Scientist: This site on a DUF2694 domain-containing protein from Actinomycetes mixes greasy side chains with acidic ones across helices, strands and loops. How does a 64-residue minibinder cover such uneven chemistry?

The target is: MTKTRHGTSAESSTPIDDRSMTDANPAFDTVHPSGHILVRSCRGGYMHSVTLSEGAMETDAETLAEGILRTADVSCLKALLEVRDEIIAAGHTPSASVPTDQDLDAAIEKLLAHQLRRRRR

The starting binder is: NNLQPEPKKIGERIGNRFADDIIASSVKYGISEKEAKFQAKKFKKFYLKKYEAITKIYEDFLAQ

Folding the sequences together gives this model.
Amino acid sequence: MTKTRHGTSAESSTPIDDRSMTDANPAFDTVHPSGHILVRSCRGGYMHSVTLSEGAMETDAETLAEGILRTADVSCLKALLEVRDEIIAAGHTPSASVPTDQDLDAAIEKLLAHQLRRRRR
Amino acid sequence: NNLQPEPKKIGERIGNRFADDIIASSVKYGISEKEAKFQAKKFKKFYLKKYEAITKIYEDFLAQ
Repeated sequence: MTKTRHGTSAESSTPIDDRSMTDANPAFDTVHPSGHILVRSCRGGYMHSVTLSEGAMETDAETLAEGILRTADVSCLKALLEVRDEIIAAGHTPSASVPTDQDLDAAIEKLLAHQLRRRRR
Repeated sequence: NNLQPEPKKIGERIGNRFADDIIASSVKYGISEKEAKFQAKKFKKFYLKKYEAITKIYEDFLAQ
């Protein structure tokens, strides 16, 4: 939710800066509905970090892995939609392989349906 | 090409960093190191597929 002024200067050079990918300012955060998984991605769709809190450990490994993947997918797609906008702003037409708003919406719905439910037996 | 370093190398490096982050977080909260490595490996595989798709997008764009 942080307002930034990246829109003008970040893309004047290249779509991807190799230094940005390793030391970049993550701008595309996604938090799992449980609040226990945070994935942050940089512009260009490259992921920055994955953070897990204590609550994430109350589920089995398979469920947690799926939660991480769904959270990361949304984070990445948010960044790729900005890439899509950058392609258009540069005067080009995004190819069919570039994700769309529909792809992001589907990933969000999938994420929101995922639960870090505890398994007790 | 020359404007950007090998994207695959960068993807592998970032993927490995993610794997390390997941292991550290998982072990911190009581998941066995073996299980944490399984989760991290699964995530790295997923990430590398995503990274490959991202790279293709940029290659297609630059070829325009």

Colleague: We can compare each mutated binder with the incumbent, the best design so far. Every structure and outcome here is a computed view of the interface, not a laboratory measurement. The starting binder has no reliably predicted position on the target.

Scientist: How do leucine 48 to lysine and lysine 50 to arginine affect the bound state?

Colleague: It is predicted to be essentially unaltered. Both mutations sit in the binder's second helix, and its placement stays too uncertain to interpret. The start remains the incumbent.

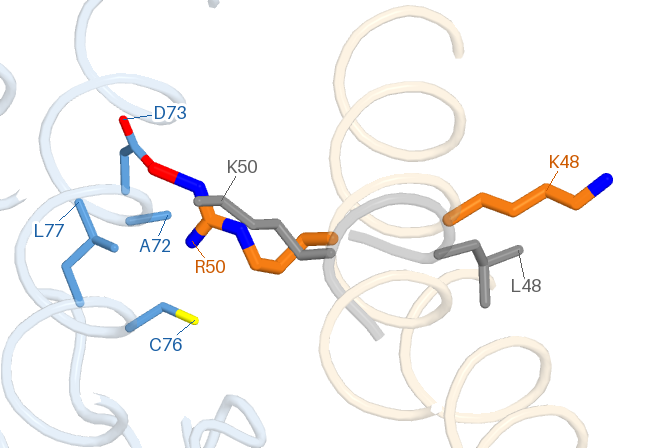
Leucine 48 to lysine and lysine 50 to arginine, old side chains gray and new orange, with target Ala72, Asp73, Cys76 and Leu77 in blue. Throughout, dashed lines are the polar contacts of just the one model drawn; the description keeps to bonds found in a majority of the models.

Scientist: Do phenylalanine 18 to serine and lysine 50 to phenylalanine cost affinity?

Colleague: Yes, predicted affinity falls. The first helix loses an aromatic ring and the second gains one, but without a settled pose, contacts cannot explain the result.

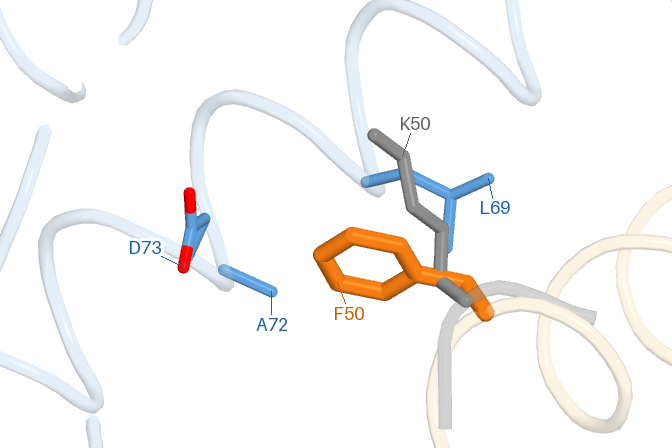
Lysine 50 to phenylalanine, the old binder overlaid on the new pose, with target Leu69, Ala72 and Asp73.

Scientist: Does binding survive glutamine 4 to leucine and glutamine 64 to leucine?

Colleague: Predicted binding is about unchanged. Greasier loops at both ends leave the binder's position unresolved, and neither mutation is kept.

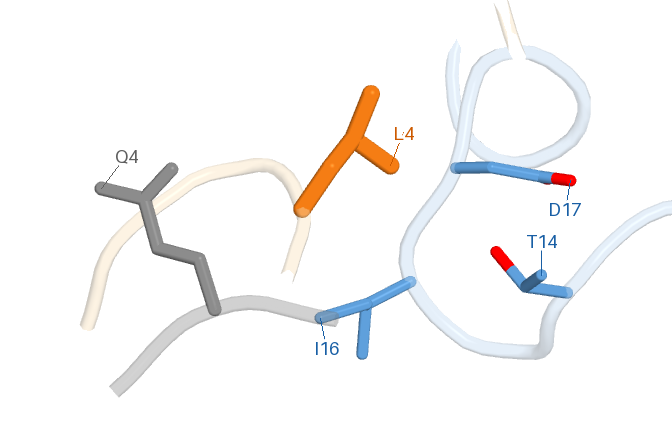
Glutamine 4 to leucine, with target Thr14, Ile16 and Asp17.

Scientist: Would the design bind differently with isoleucine 22 to glycine and aspartate 60 to serine?

Colleague: Yes, more weakly, by prediction. Glycine may loosen the first helix, but the mutations come together and there are no dependable contacts to consult.

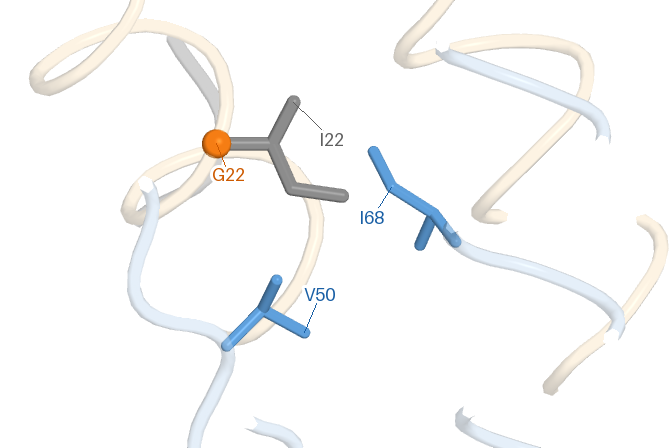
Isoleucine 22 to glycine, with target Val50 and Ile68.

Scientist: Where does isoleucine 10 to glutamate with arginine 17 to histidine land?

Colleague: Far above the incumbent in the predictions, so both first-helix mutations carry forward. The binder now has a defined pose, with His17 against target Thr8 and Glu10 lacking a lasting partner. Shedding a greasy side chain or lowering the positive charge might help, but that sparse contact hardly explains so large a gain.

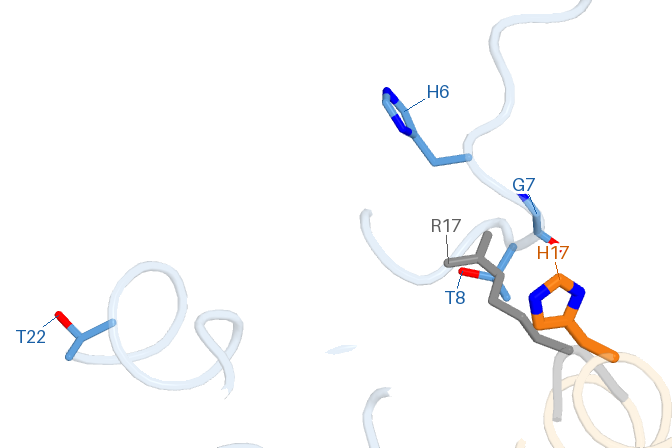
Arginine 17 to histidine, with target His6, Gly7, Thr8 and Thr22.

Scientist: Do lysine 42 to glutamine and tyrosine 58 to leucine make a stronger or weaker binder?

Colleague: A weaker one, as modelled. In the second helix, position 42 grazes target Ala65 and Leu69 either way. Leu58 still meets target Tyr46 and Val83 but loses tyrosine's hydrogen bond to the target's Gly44 backbone. Leucine's side chain cannot supply that bond, which plausibly contributes.

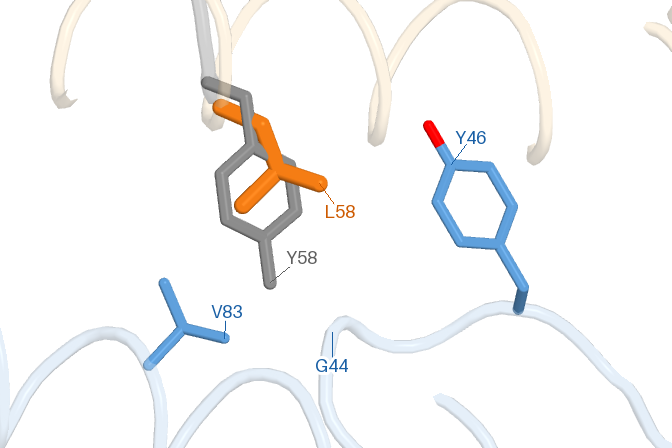
Tyrosine 58 to leucine, with target Gly44, Tyr46 and Val83.

Scientist: What do glutamine 39 to valine and tyrosine 58 to histidine do to the bound state?

Colleague: It is predicted to be greatly stabilised, making this the incumbent. Val39, in the second helix, meets the same target residues as glutamine, Ala61, Leu64 and Ala65, and probably suits that nonpolar patch better. His58 preserves the bond to target Gly44 and the surrounding packing with a smaller ring. Binder Lys42 also gains a salt bridge to target Glu62, and Ser26 reaches target Met57. Neither mutation can take sole credit.

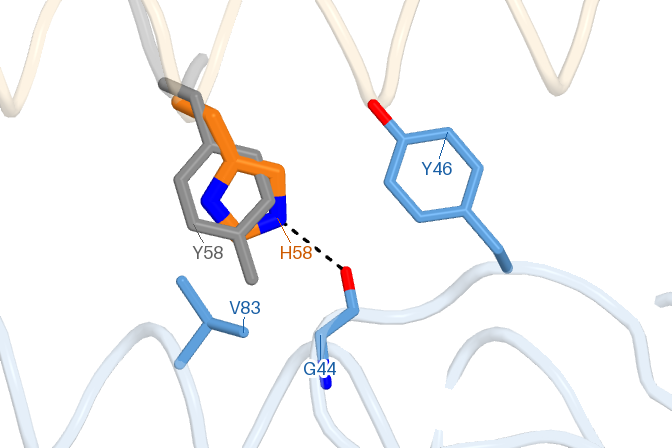
Tyrosine 58 to histidine, with target Gly44, Tyr46 and Val83.

Scientist: Is affinity lost with glutamate 35 to leucine and phenylalanine 38 to tryptophan?

Colleague: Yes, computed affinity drops. Both second-helix positions still touch target Ala61, and position 38 still meets target Glu62, so the added nonpolar surface finds no new partner. Lys42 loses its salt bridge, though that need not be the cause.

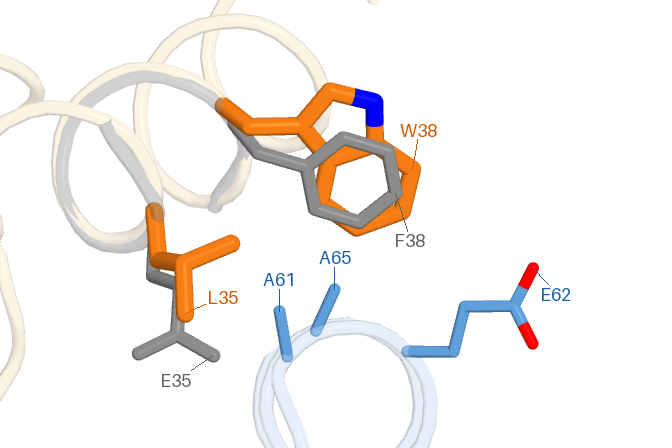
Glutamate 35 to leucine and phenylalanine 38 to tryptophan, with target Ala61, Glu62 and Ala65.

Scientist: Does binding stay intact after tyrosine 29 to valine and lysine 50 to aspartate?

Colleague: Yes, it is expected to hold, and the incumbent stays. In the first helix, Val29 keeps target Ser53 and Glu54 while trading Met57 for Leu52. Asp50 gives up the salt bridge to target Asp73 and only brushes Cys76, suggesting that this bridge is dispensable.

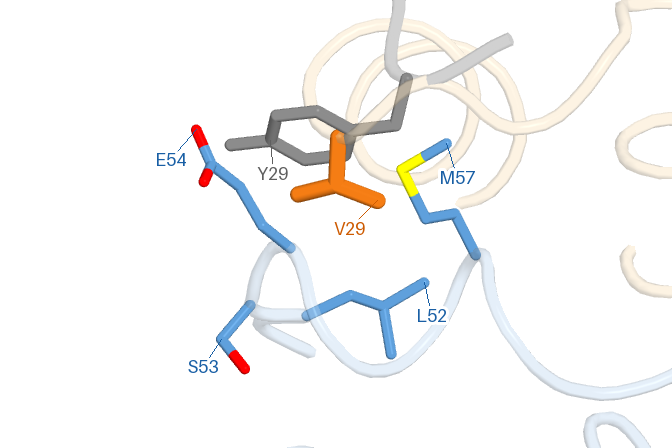
Tyrosine 29 to valine, with target Leu52, Ser53, Glu54 and Met57.

Scientist: Would lysine 42 to aspartate and tyrosine 47 to leucine change binding?

Colleague: Yes, it is predicted to be far weaker. Asp42 stays against target Ala65 but replaces the bridge to target Glu62 with a potentially repulsive charge. Leu47, like tyrosine, contacts target Met47. Along the same helix, Phe43 loses target Leu69 and Ile54 loses target Cys76, and a new bridge from Glu35 to target Arg119 evidently fails to compensate. Either mutation could contribute.

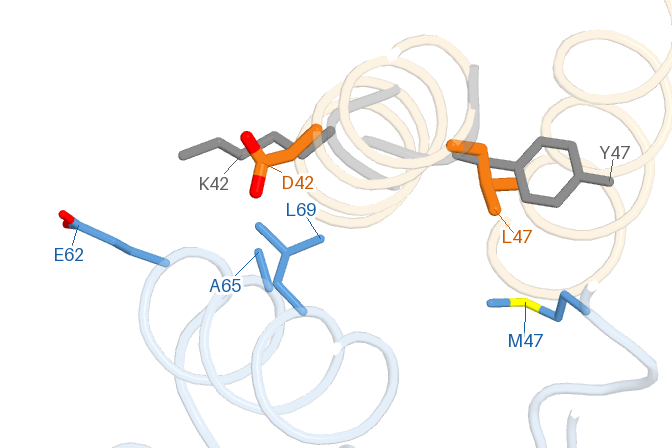
Lysine 42 to aspartate and tyrosine 47 to leucine, with target Met47, Glu62, Ala65 and Leu69.

Scientist: Where does phenylalanine 38 to histidine with histidine 58 to serine rank?

Colleague: Below the incumbent, as computed. His38 swaps packing against target Ala61 and Glu62 for a hydrogen bond to Glu62. Ser58 loses target Gly44 and Val83 and only skims Tyr46, which also loses its bond from binder Thr55. Serine is polar but probably too short to replace the ring.

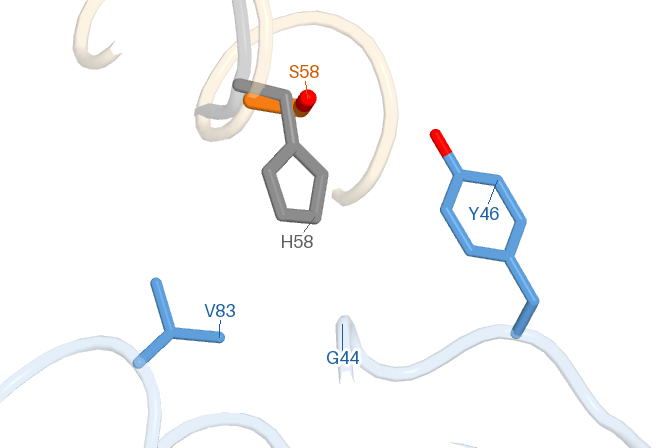
Histidine 58 to serine, with target Gly44, Tyr46 and Val83.

Scientist: Is the binder stronger or weaker with glutamate 6 to methionine and phenylalanine 18 to isoleucine?

Colleague: Stronger, by prediction, and both are kept. Where Glu6 has no stable partner, Met6 lies against target Tyr46 and forms a backbone hydrogen bond with it. Ile18 retains target Met47 and Ser49 while exchanging His48 for Val50. Binder Leu3 gains target Val83 and Ile87, and Ile22 gains target Val50. Anchoring the opening loop and refitting the first helix may outweigh losing the Lys42 bridge and some Phe43 packing.

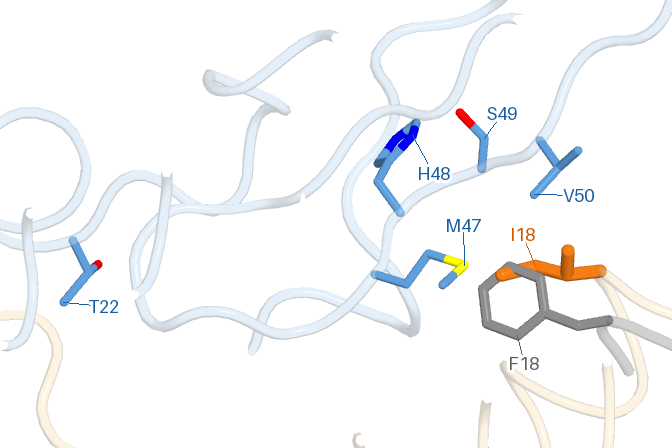
Phenylalanine 18 to isoleucine, with target Met47, His48, Ser49 and Val50.

Scientist: How does the bound state respond to phenylalanine 38 to lysine and lysine 42 to glutamine?

Colleague: Its modelled stability is about the same, so neither is adopted. Lys38 lets go of target Ala61 and Glu62, while Gln42 keeps target Ala65. Apparently neither the ring at 38 nor the positive charge at 42 is essential here.

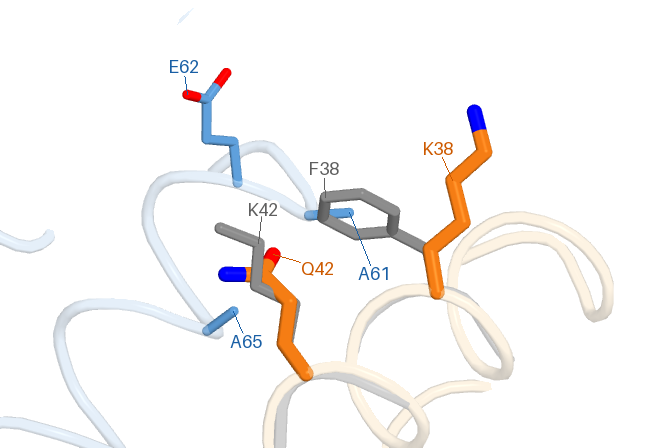
Phenylalanine 38 to lysine and lysine 42 to glutamine, with target Ala61, Glu62 and Ala65.

Scientist: Does the design lose affinity with histidine 17 to arginine and threonine 55 to asparagine?

Colleague: No, predicted affinity is preserved, and the incumbent stands. His17 has no persistent contact by now, whereas Arg17 hydrogen-bonds to the backbone of target His48. Asn55, in the second helix, maintains threonine's bond to target Tyr46. The extra bond may merely replace one with water.

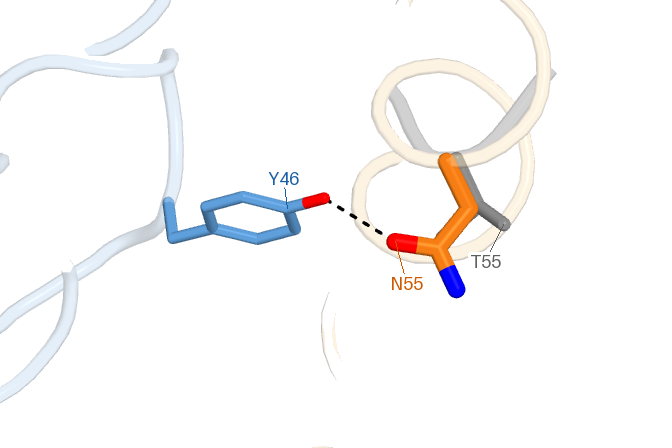
Threonine 55 to asparagine, with target Tyr46.

Scientist: Does binding withstand arginine 13 to lysine and serine 25 to phenylalanine?

Colleague: Yes, it is computed to be about level, and neither first-helix mutation is retained. Position 13 stays free of lasting contact. Phe25 adds target Thr51 to serine's contact with Leu52, so there seems to be room for bulk but little reward.

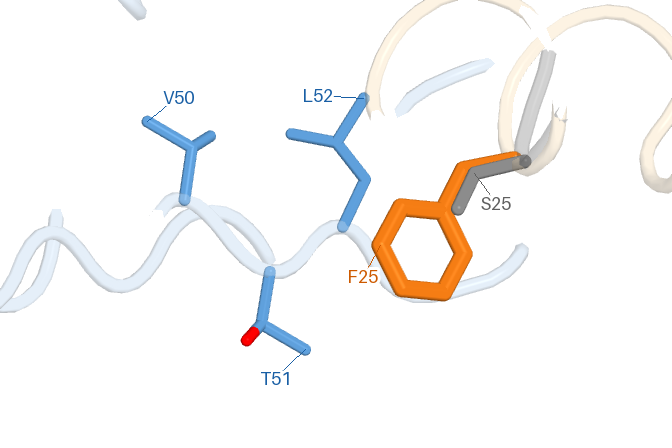
Serine 25 to phenylalanine, with target Val50, Thr51 and Leu52.

Scientist: Would glutamate 10 to serine and isoleucine 14 to asparagine make it bind differently?

Colleague: Essentially no differently, in the prediction, so the incumbent holds. Position 10 goes from no regular partner to grazing target Asp18. Asn14, also in the first helix, turns a glancing contact with target Met47 into a hydrogen bond to its backbone, perhaps offset by the cost of shedding water.

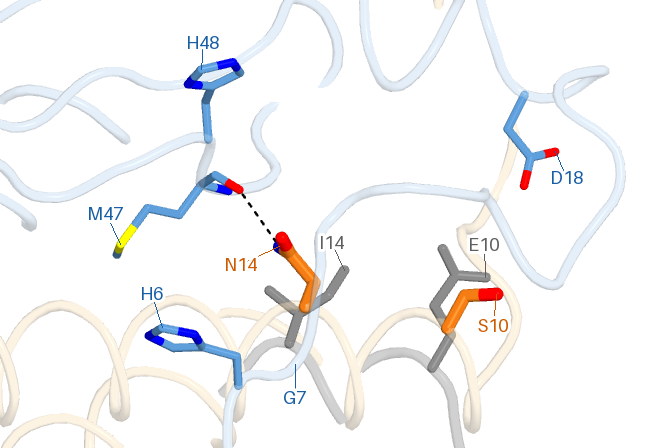
Glutamate 10 to serine and isoleucine 14 to asparagine, with target Asp18, Met47 and His48.

Scientist: Which design is best overall?

Colleague: The one carrying Met6, Glu10, His17, Ile18, Val39 and His58. It has a confidently predicted interface and ranks far above the start.

Its sequence is: NNLQPMPKKEGERIGNHIADDIIASSVKYGISEKEAKFVAKKFKKFYLKKYEAITKIHEDFLAQ

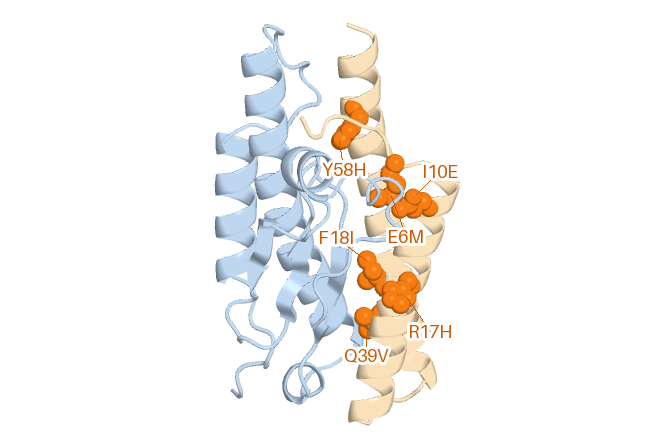
The final complex, target pale blue and binder pale orange, with side chains that differ from the start as orange spheres.

Scientist: So what does this target want from a binder?

Colleague: The predictions favor broad nonpolar coverage with well-placed hydrogen bonds. That means compact, branched side chains at binder position 39, against target Ala61, Leu64 and Ala65, and at 18 and 22, against target Val50. At 58 they favor a ring that can hydrogen-bond to target Gly44, with methionine at 6 and a polar group at 55 engaging target Tyr46. Binder Leu3, Phe43, Phe46, Ile54, Ile57 and Phe61 extend the packing, though no mutation probes them. Glu10 and His17 accompany the arrival of a defined pose, yet each later appears replaceable.

Because mutations come in pairs, individual preferences are inferences. With that caution, the predictions argue against aspartate at 42 near target Glu62, leucine or serine at 58, serine at 18, glycine at 22, and leucine at 35 combined with tryptophan at 38.